Client: The target is a MalT-like TPR region domain-containing protein from fabids.

Target sequence: MICFCYRMALEKDPGYIRALIVMGQARLQEGLCAEATDHLERAISNLILTGHPTAEDVDHLILASQWAGVAYIRQGKNAEGIMHLERITSLEEPEDPNSKAHYFDGLLLLASALSKEDRNAEAVKYLRLVVAYDPSRKEFLDQCL

Starting minibinder: MNKELQKKASIIIKAFLEVVARGLPSEEDQKKEDELFSLFKEISRLLIPEFIRVYFLEEKRNQ

A model of the two together, with the target as the first chain:
């Protein structure tokens, strides 16, 4: 349903950020990781060129970076996944509650990838921030200590 | 999936794209598209943590 709507949108406007993000996630769910990363990296490239990003641009960048991270991790390309997820750490923490939740989900995913790469000290740094925001995530921090 | 629901979503997106091309979106068109993207964000909030849990559990199982 959602991906059908955004597929139509992307055919009309190939640079439509929301459509690139939604279709990137949809391609990933279909197991088409290369197509997923293509869509998501196009969205990210367009967003990075924005000199004064709006809150919506930041929200889109968080979402695109999260899904690009997942797409690379599923391919076993942890270094590429970490690169995308680290971008989230350079963004200001959003004020909007929904965007803030996605921001911390991104940090959790980043920490998980760092831990798998034996970079636990870095992972713990981000996990402490995640647990401060959402104490129900404490299990993830405990596994790295 | 209900084909009537899919048809409604398609109509909303097509209308929004035409308005974007003209540069004068109606409040209703923008609201419908915002609702669709909000649903996508809700789905992401469910999927990402579950992926992370499986990702960690798979690592422990392989130890």
């Amino acid at each position: 349903m959602i991906c059908f709507c955004y597929r139509m949108a992307l055919e009309k406007d190939p640079g439509y950020i929301r459509a690139l993000i939604v279709m990137g996630q949809a391609r990933l769910q279909e197991g088409l990781c290369a197509e997923a990363t293509d869509h998501l990296e196009r969205a990210i490239s367009n967003l990075i060129l924005t000199g004064h990003p709006t809150a919506e641009d930041v929200d889109h960048l968080i979402l695109a970076s999260q899904w690009a991270g997942v797409a690379y991790i599923r391919q076993g390309k942890n270094a590429e996944g970490i690169m995308h997820l680290e971008r989230i750490t350079s963004l200001e923490e959003p004020e909007d509650p929904n965007s803030k939740a996605h921001y911390f989900d991104g940090l959790l995913l980043l920490a998980s990838a760092l831990s798998k790469e034996d970079r636990n000290a870095e992972a713990v740094k981000y996990l402490r921030l995640v647990v401060a925001y959402d104490p129900s995530r404490k299990e993830f921090l405990d596994q790295c200590l | 999936m209900n084909k009537e629901l899919q048809k409604k979503a398609s109509i909303i997106i097509k209308a929004f794209l035409e308005v974007v091309a003209r540069g004068l979106p109606s409040e209703e068109d923008q609201k419908k598209e915002d609702e669709l993207f909000s649903l996508f964000k809700e789905i992401s909030r469910l999927l990402i943590p579950e992926f992370i849990r499986v990702y960690f559990l798979e690592e422990k199982r392989n130890q």

Consultant: All structures and all effects of sequence changes discussed here are computed predictions, not measurements.

Client: What does L36M/I48K/K60E do? In the binder's second helix, L36 rests on target C5, I48 on W67 and K60 on Q143.

Consultant: The variant ranks far worse, with no reliable pose, so the start remains the running best. Putting a charge against the W67 ring may be costly, but the three replacements cannot be separated.

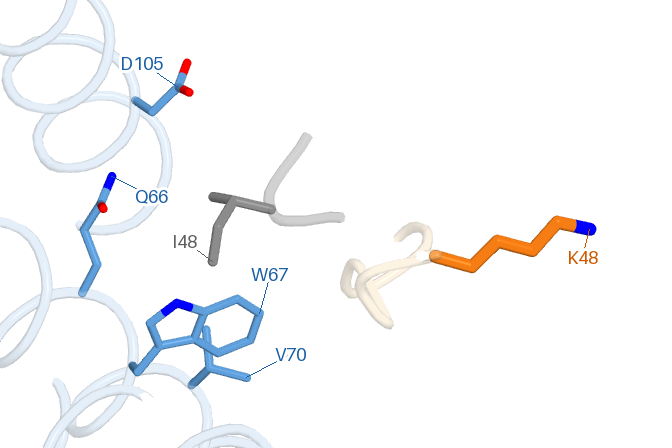
I48K overlaid on the earlier pose near target Q66, W67, V70 and D105, with the old side chain gray, the new orange and target residues blue. Each close-up shows one of several predicted models, with close polar atoms joined by dashes; a bond that most other predictions lack is treated as absent in the text.

Client: And R53K? Binder R53 forms a salt bridge with target E139.

Consultant: Predicted binding is essentially unchanged, and R53 stays. The lysine hardly reaches E139, which suggests that this bridge contributes little.

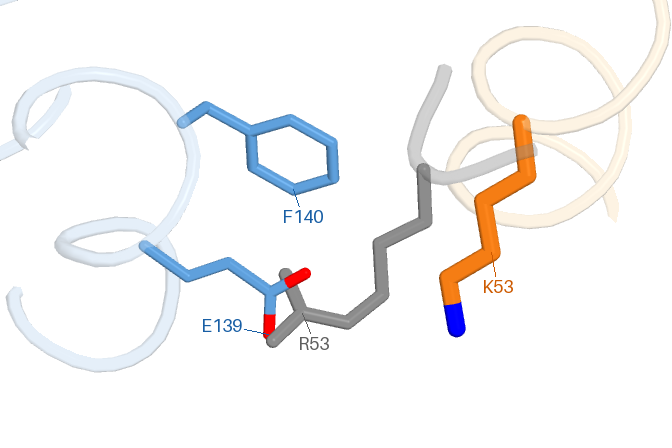
R53K with target E139 and F140.

Client: What about I48T alone, where the binder's isoleucine lies against target W67?

Consultant: It is predicted to destabilize the complex severely and is dropped. No dependable pose emerges. Threonine is smaller and more polar, so it probably covers the tryptophan poorly, consistent with a need for a hydrophobic residue here.

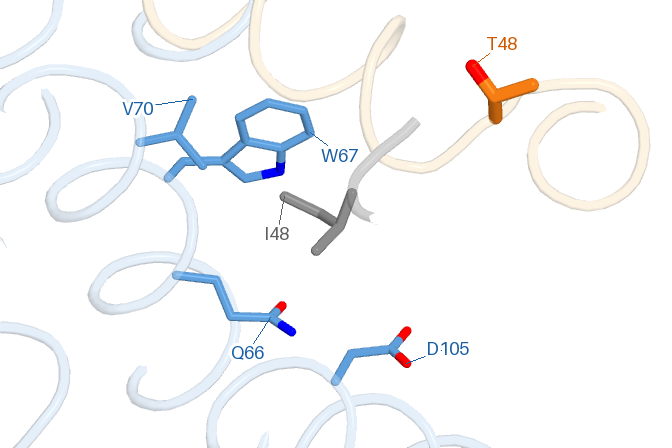
I48T overlaid on the earlier pose near target Q66, W67, V70 and D105.

Client: Binder F51 sits among target V70, I73, R74 and L109. How does F51R fare?

Consultant: It is computed to be highly unfavorable, leaving the binder's placement uncertain, and F51 stays. Arginine likely fails because it brings a charge into a largely hydrophobic patch, beside the target's positive R74.

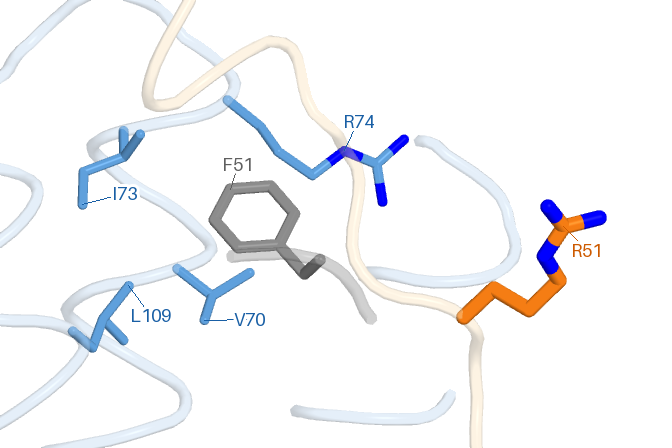
F51R overlaid on the earlier pose near target V70, I73, R74 and L109.

Client: And F51W, in that same patch?

Consultant: This variant is predicted to bind more tightly and becomes the running best. Tryptophan touches the same four target residues, and its broader ring plausibly covers them more fully. Nearby, binder F56 gains contact with target S115.

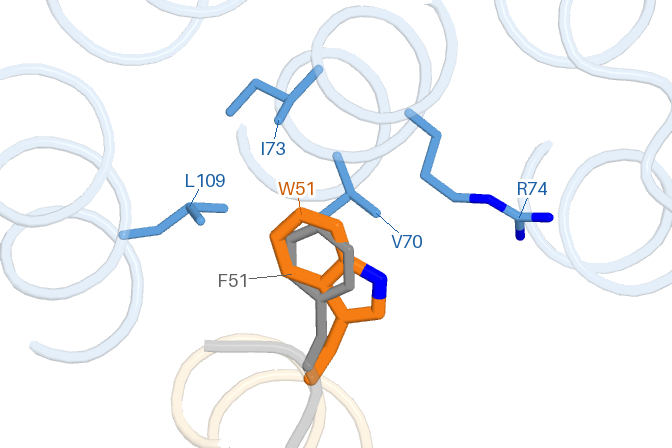
F51W with target V70, I73, R74 and L109.

Client: What does P25E do? That proline is in the binder's loop, with no consistent target contact.

Consultant: It ranks far better, so the running best now carries F51W/P25E. The glutamate has no lasting contact either, but the pose shifts. In the first helix, binder I13 leaves target M1 and C5 for V22 and A26, while binder F16 moves from target C5 to R18. Removing a rigid proline may let that helix settle differently, though this is an inference.

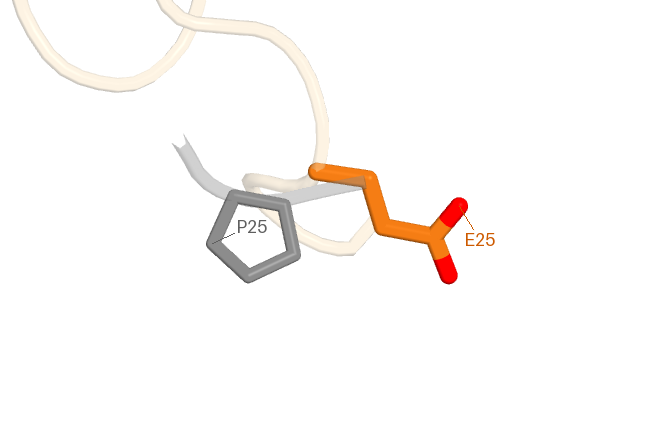
P25E, with no target residue near enough to draw.

Client: How about F37E? Binder F37, in the second helix, nestles against target R18, V22, H60 and L63.

Consultant: The variant is predicted to bind much more weakly and is set aside. Glutamate makes a salt bridge with target R18 and a hydrogen bond to H60, but loses V22 and L63 and approaches the negative E56. The polar gains apparently cannot repay the lost hydrophobic packing.

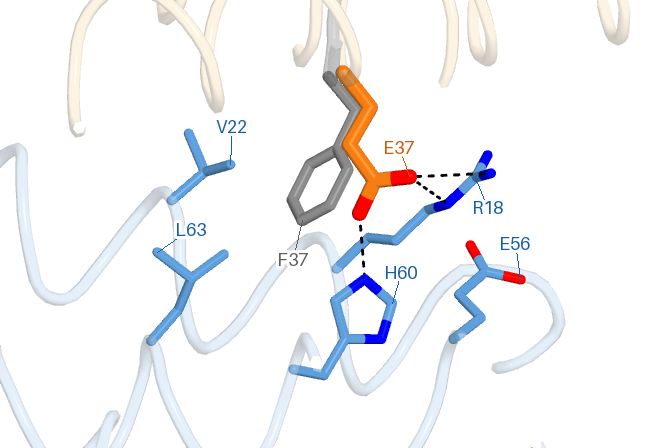
F37E with target R18, V22, E56, H60 and L63.

Client: Binder L47 also leans on target W67. What happens with L47I?

Consultant: It is predicted to impair binding sharply, so L47 stays. There is no trustworthy pose, and the contacts do not explain so large an effect from so similar a side chain.

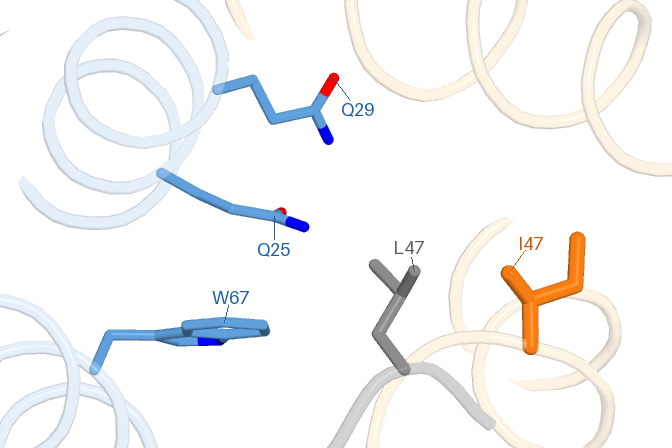
L47I overlaid on the earlier pose near target Q25, Q29 and W67.

Client: And K14R? Binder K14, in the first helix, has no regular partner on the target.

Consultant: The variant ranks far worse and is discarded, again without a settled pose. The charge is preserved and the lysine had no steady contact to lose, so the cause is unclear.

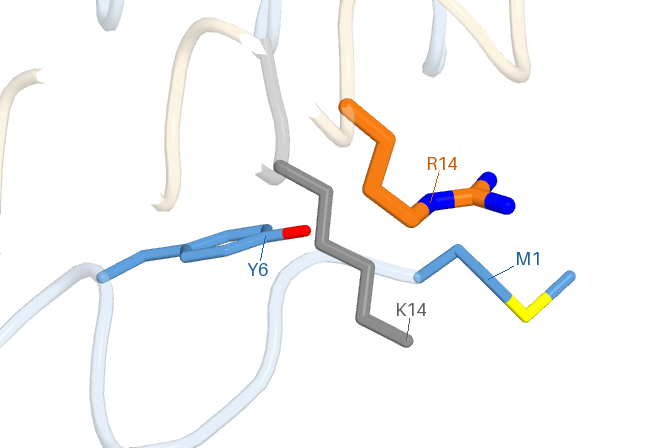
K14R overlaid on the earlier pose near target M1 and Y6.

Client: What about L47F, changing the leucine that touches target W67?

Consultant: It ranks about level with the running best, which keeps L47. Phenylalanine lies against target Q29 instead of W67, perhaps trading one contact for another of similar worth.

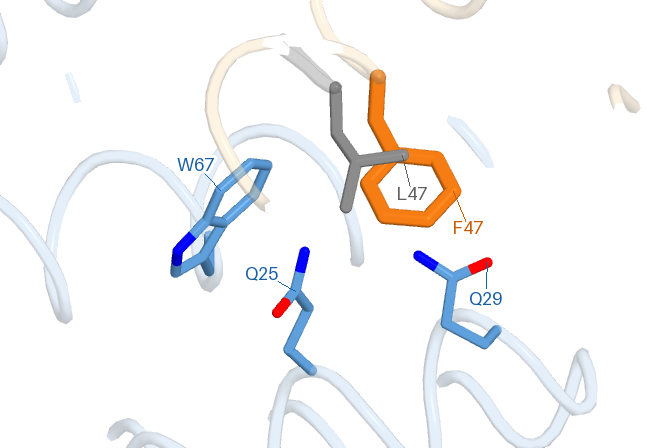
L47F with target Q25, Q29 and W67.

Client: How does F37W/P49D/K60T fare? Binder F37 contacts target R18, V22, H60 and L63, P49 touches R137, and K60 touches Q143 and hydrogen-bonds to S115.

Consultant: The combination is predicted to stabilize the complex, and all three join the running best. W37 keeps the phenylalanine's partners and adds target I21. D49 forms a salt bridge with target R137, while T60 retains Q143 but gives up S115. Binder Y55 also gains packing against target I73, L109 and S112. Fuller hydrophobic coverage and charge pairing are both plausible reasons, but no single replacement can take the credit.

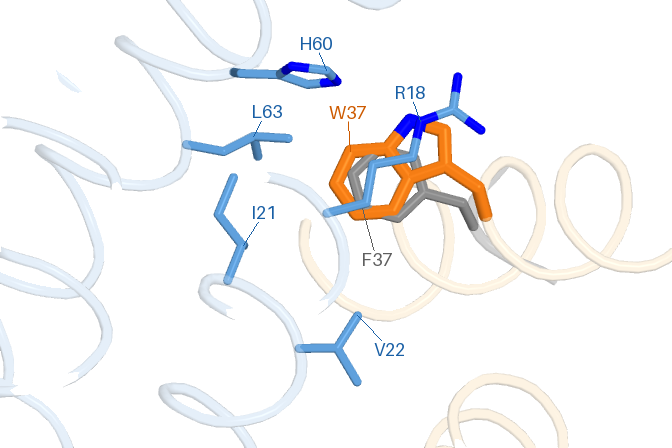
F37W with target R18, I21, V22, H60 and L63.

Client: And W37D, where the binder's tryptophan now spans target R18, I21, V22, H60 and L63?

Consultant: It is computed to be unfavorable, and W37 stays. Like the earlier glutamate, aspartate pairs with target R18 and hydrogen-bonds to H60, but sits near E56 and abandons the hydrophobic residues. Both results suggest that this site values a large ring over a salt bridge.

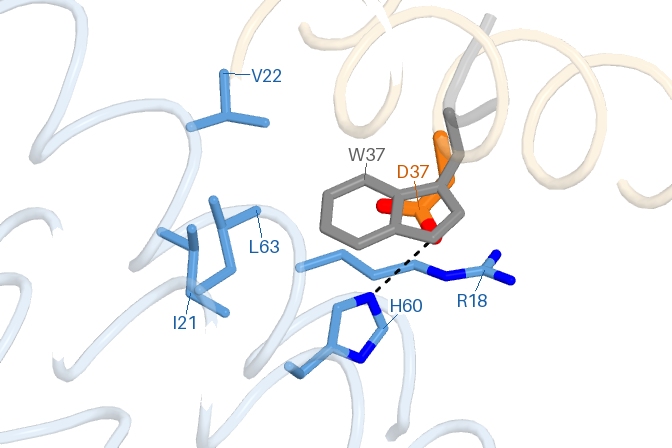
W37D with target R18, I21, V22, H60 and L63.

Client: What does L47V do to the leucine's contact with target W67?

Consultant: Predicted binding barely moves, so L47 is retained. Valine still touches W67, and binder S44 switches its hydrogen bond from target W67 to Q25. Valine branches near the backbone just as isoleucine does, so branching alone is unlikely to explain L47I, although the surrounding design differs.

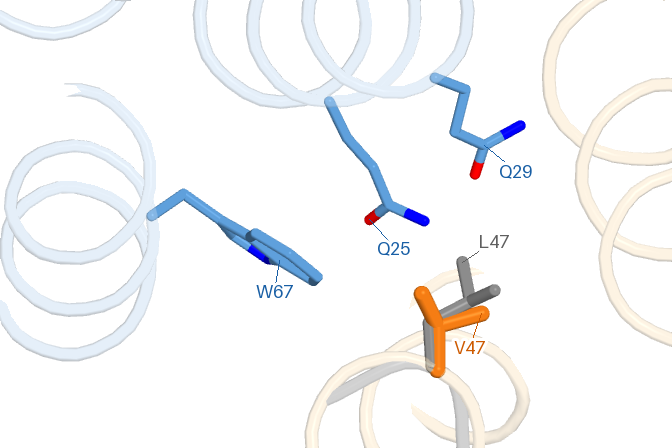
L47V with target Q25, Q29 and W67.

Client: What about R45Y? Binder R45 lies along target A101 and H102 and forms a salt bridge with D105, though it is also near the positive R137.

Consultant: The variant is predicted to bind far more weakly and is not kept. Tyrosine touches only H102, and binder I48, W51 and Y55 each lose a contact too. The charge pair with target D105 probably helps seat this stretch of helix.

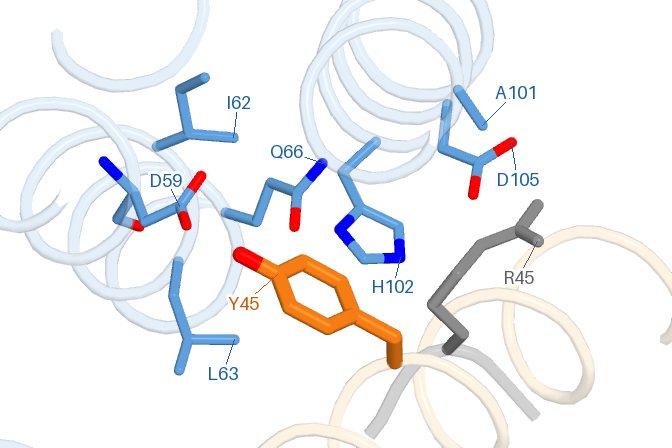
R45Y with target D59, I62, L63, Q66, A101, H102 and D105.

Client: And E18H/R53H/E59D? Binder E18 has no steady contact, R53 pairs with target E139 while lying near R137, and E59 pairs with target K116.

Consultant: It ranks worse, leaving the running best unchanged. H18 touches target C5, H53 exchanges the E139 bridge for packing on F140, and D59 keeps the K116 bridge. Binder F16 loses target A19, and Y55 loses L109. Those losses may matter, but the responsible replacement is unknown, and R53K had loosened the E139 contact without apparent cost.

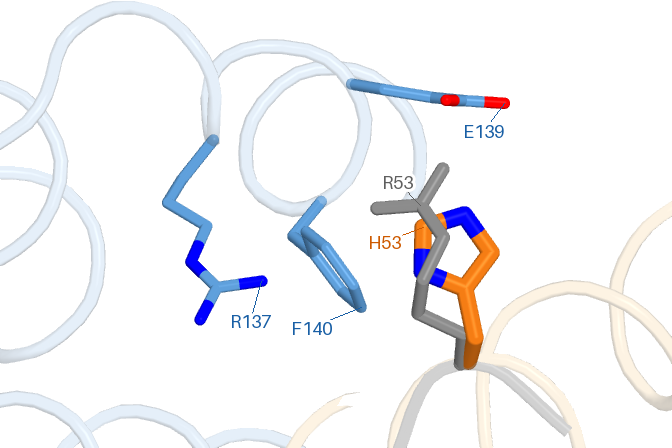
R53H with target R137, E139 and F140.

Client: How does D34E fare? Binder D34 makes a salt bridge with target R18.

Consultant: It is computed to be neutral, and D34 stays. Glutamate keeps the bridge, so either length of acidic side chain seems to serve.

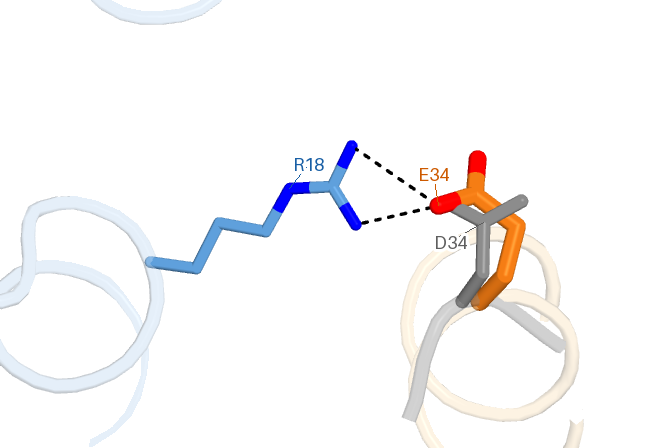
D34E with target R18.

Client: Which design is best overall?

Consultant: The one carrying P25E/F37W/P49D/F51W/K60T, which ranks far better than the start and has a confidently predicted interface.

Final sequence: MNKELQKKASIIIKAFLEVVARGLESEEDQKKEDELWSLFKEISRLLIDEWIRVYFLEETRNQ

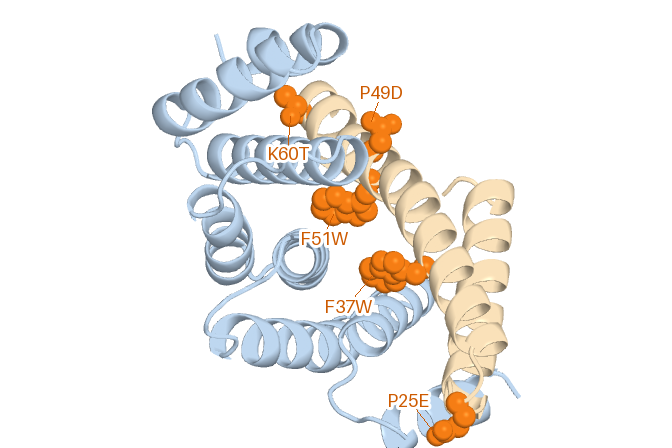
The whole final complex, with the target pale blue, the binder pale orange and side chains that differ from the start as orange spheres.

Client: What does this target want from a binder?

Consultant: The predictions favor a long helix with large aromatics at two sites: binder 37, against target I21, V22, H60 and L63, and binder 51, against target V70, I73 and L109. Between them, they favor hydrophobic I48 on target W67 and positive R45 opposite target D105. Binder F40, I52, Y55 and F56 extend the hydrophobic face, as do I13, F16 and L17 in the first helix, though none is varied here.

The modelled interface also pairs binder acids with target positive charges: 33 and 34 with R18, 49 with R137, and 59 with K116. In the loop, glutamate is favored over proline at binder 25, apparently through its effect on the pose.

The predictions argue against acids at binder 37, arginine at 51, threonine at 48 and tyrosine at 45. Position 53 accepts lysine and 47 accepts valine or phenylalanine, but L47I and K14R warn that even conservative replacements can carry a large predicted cost.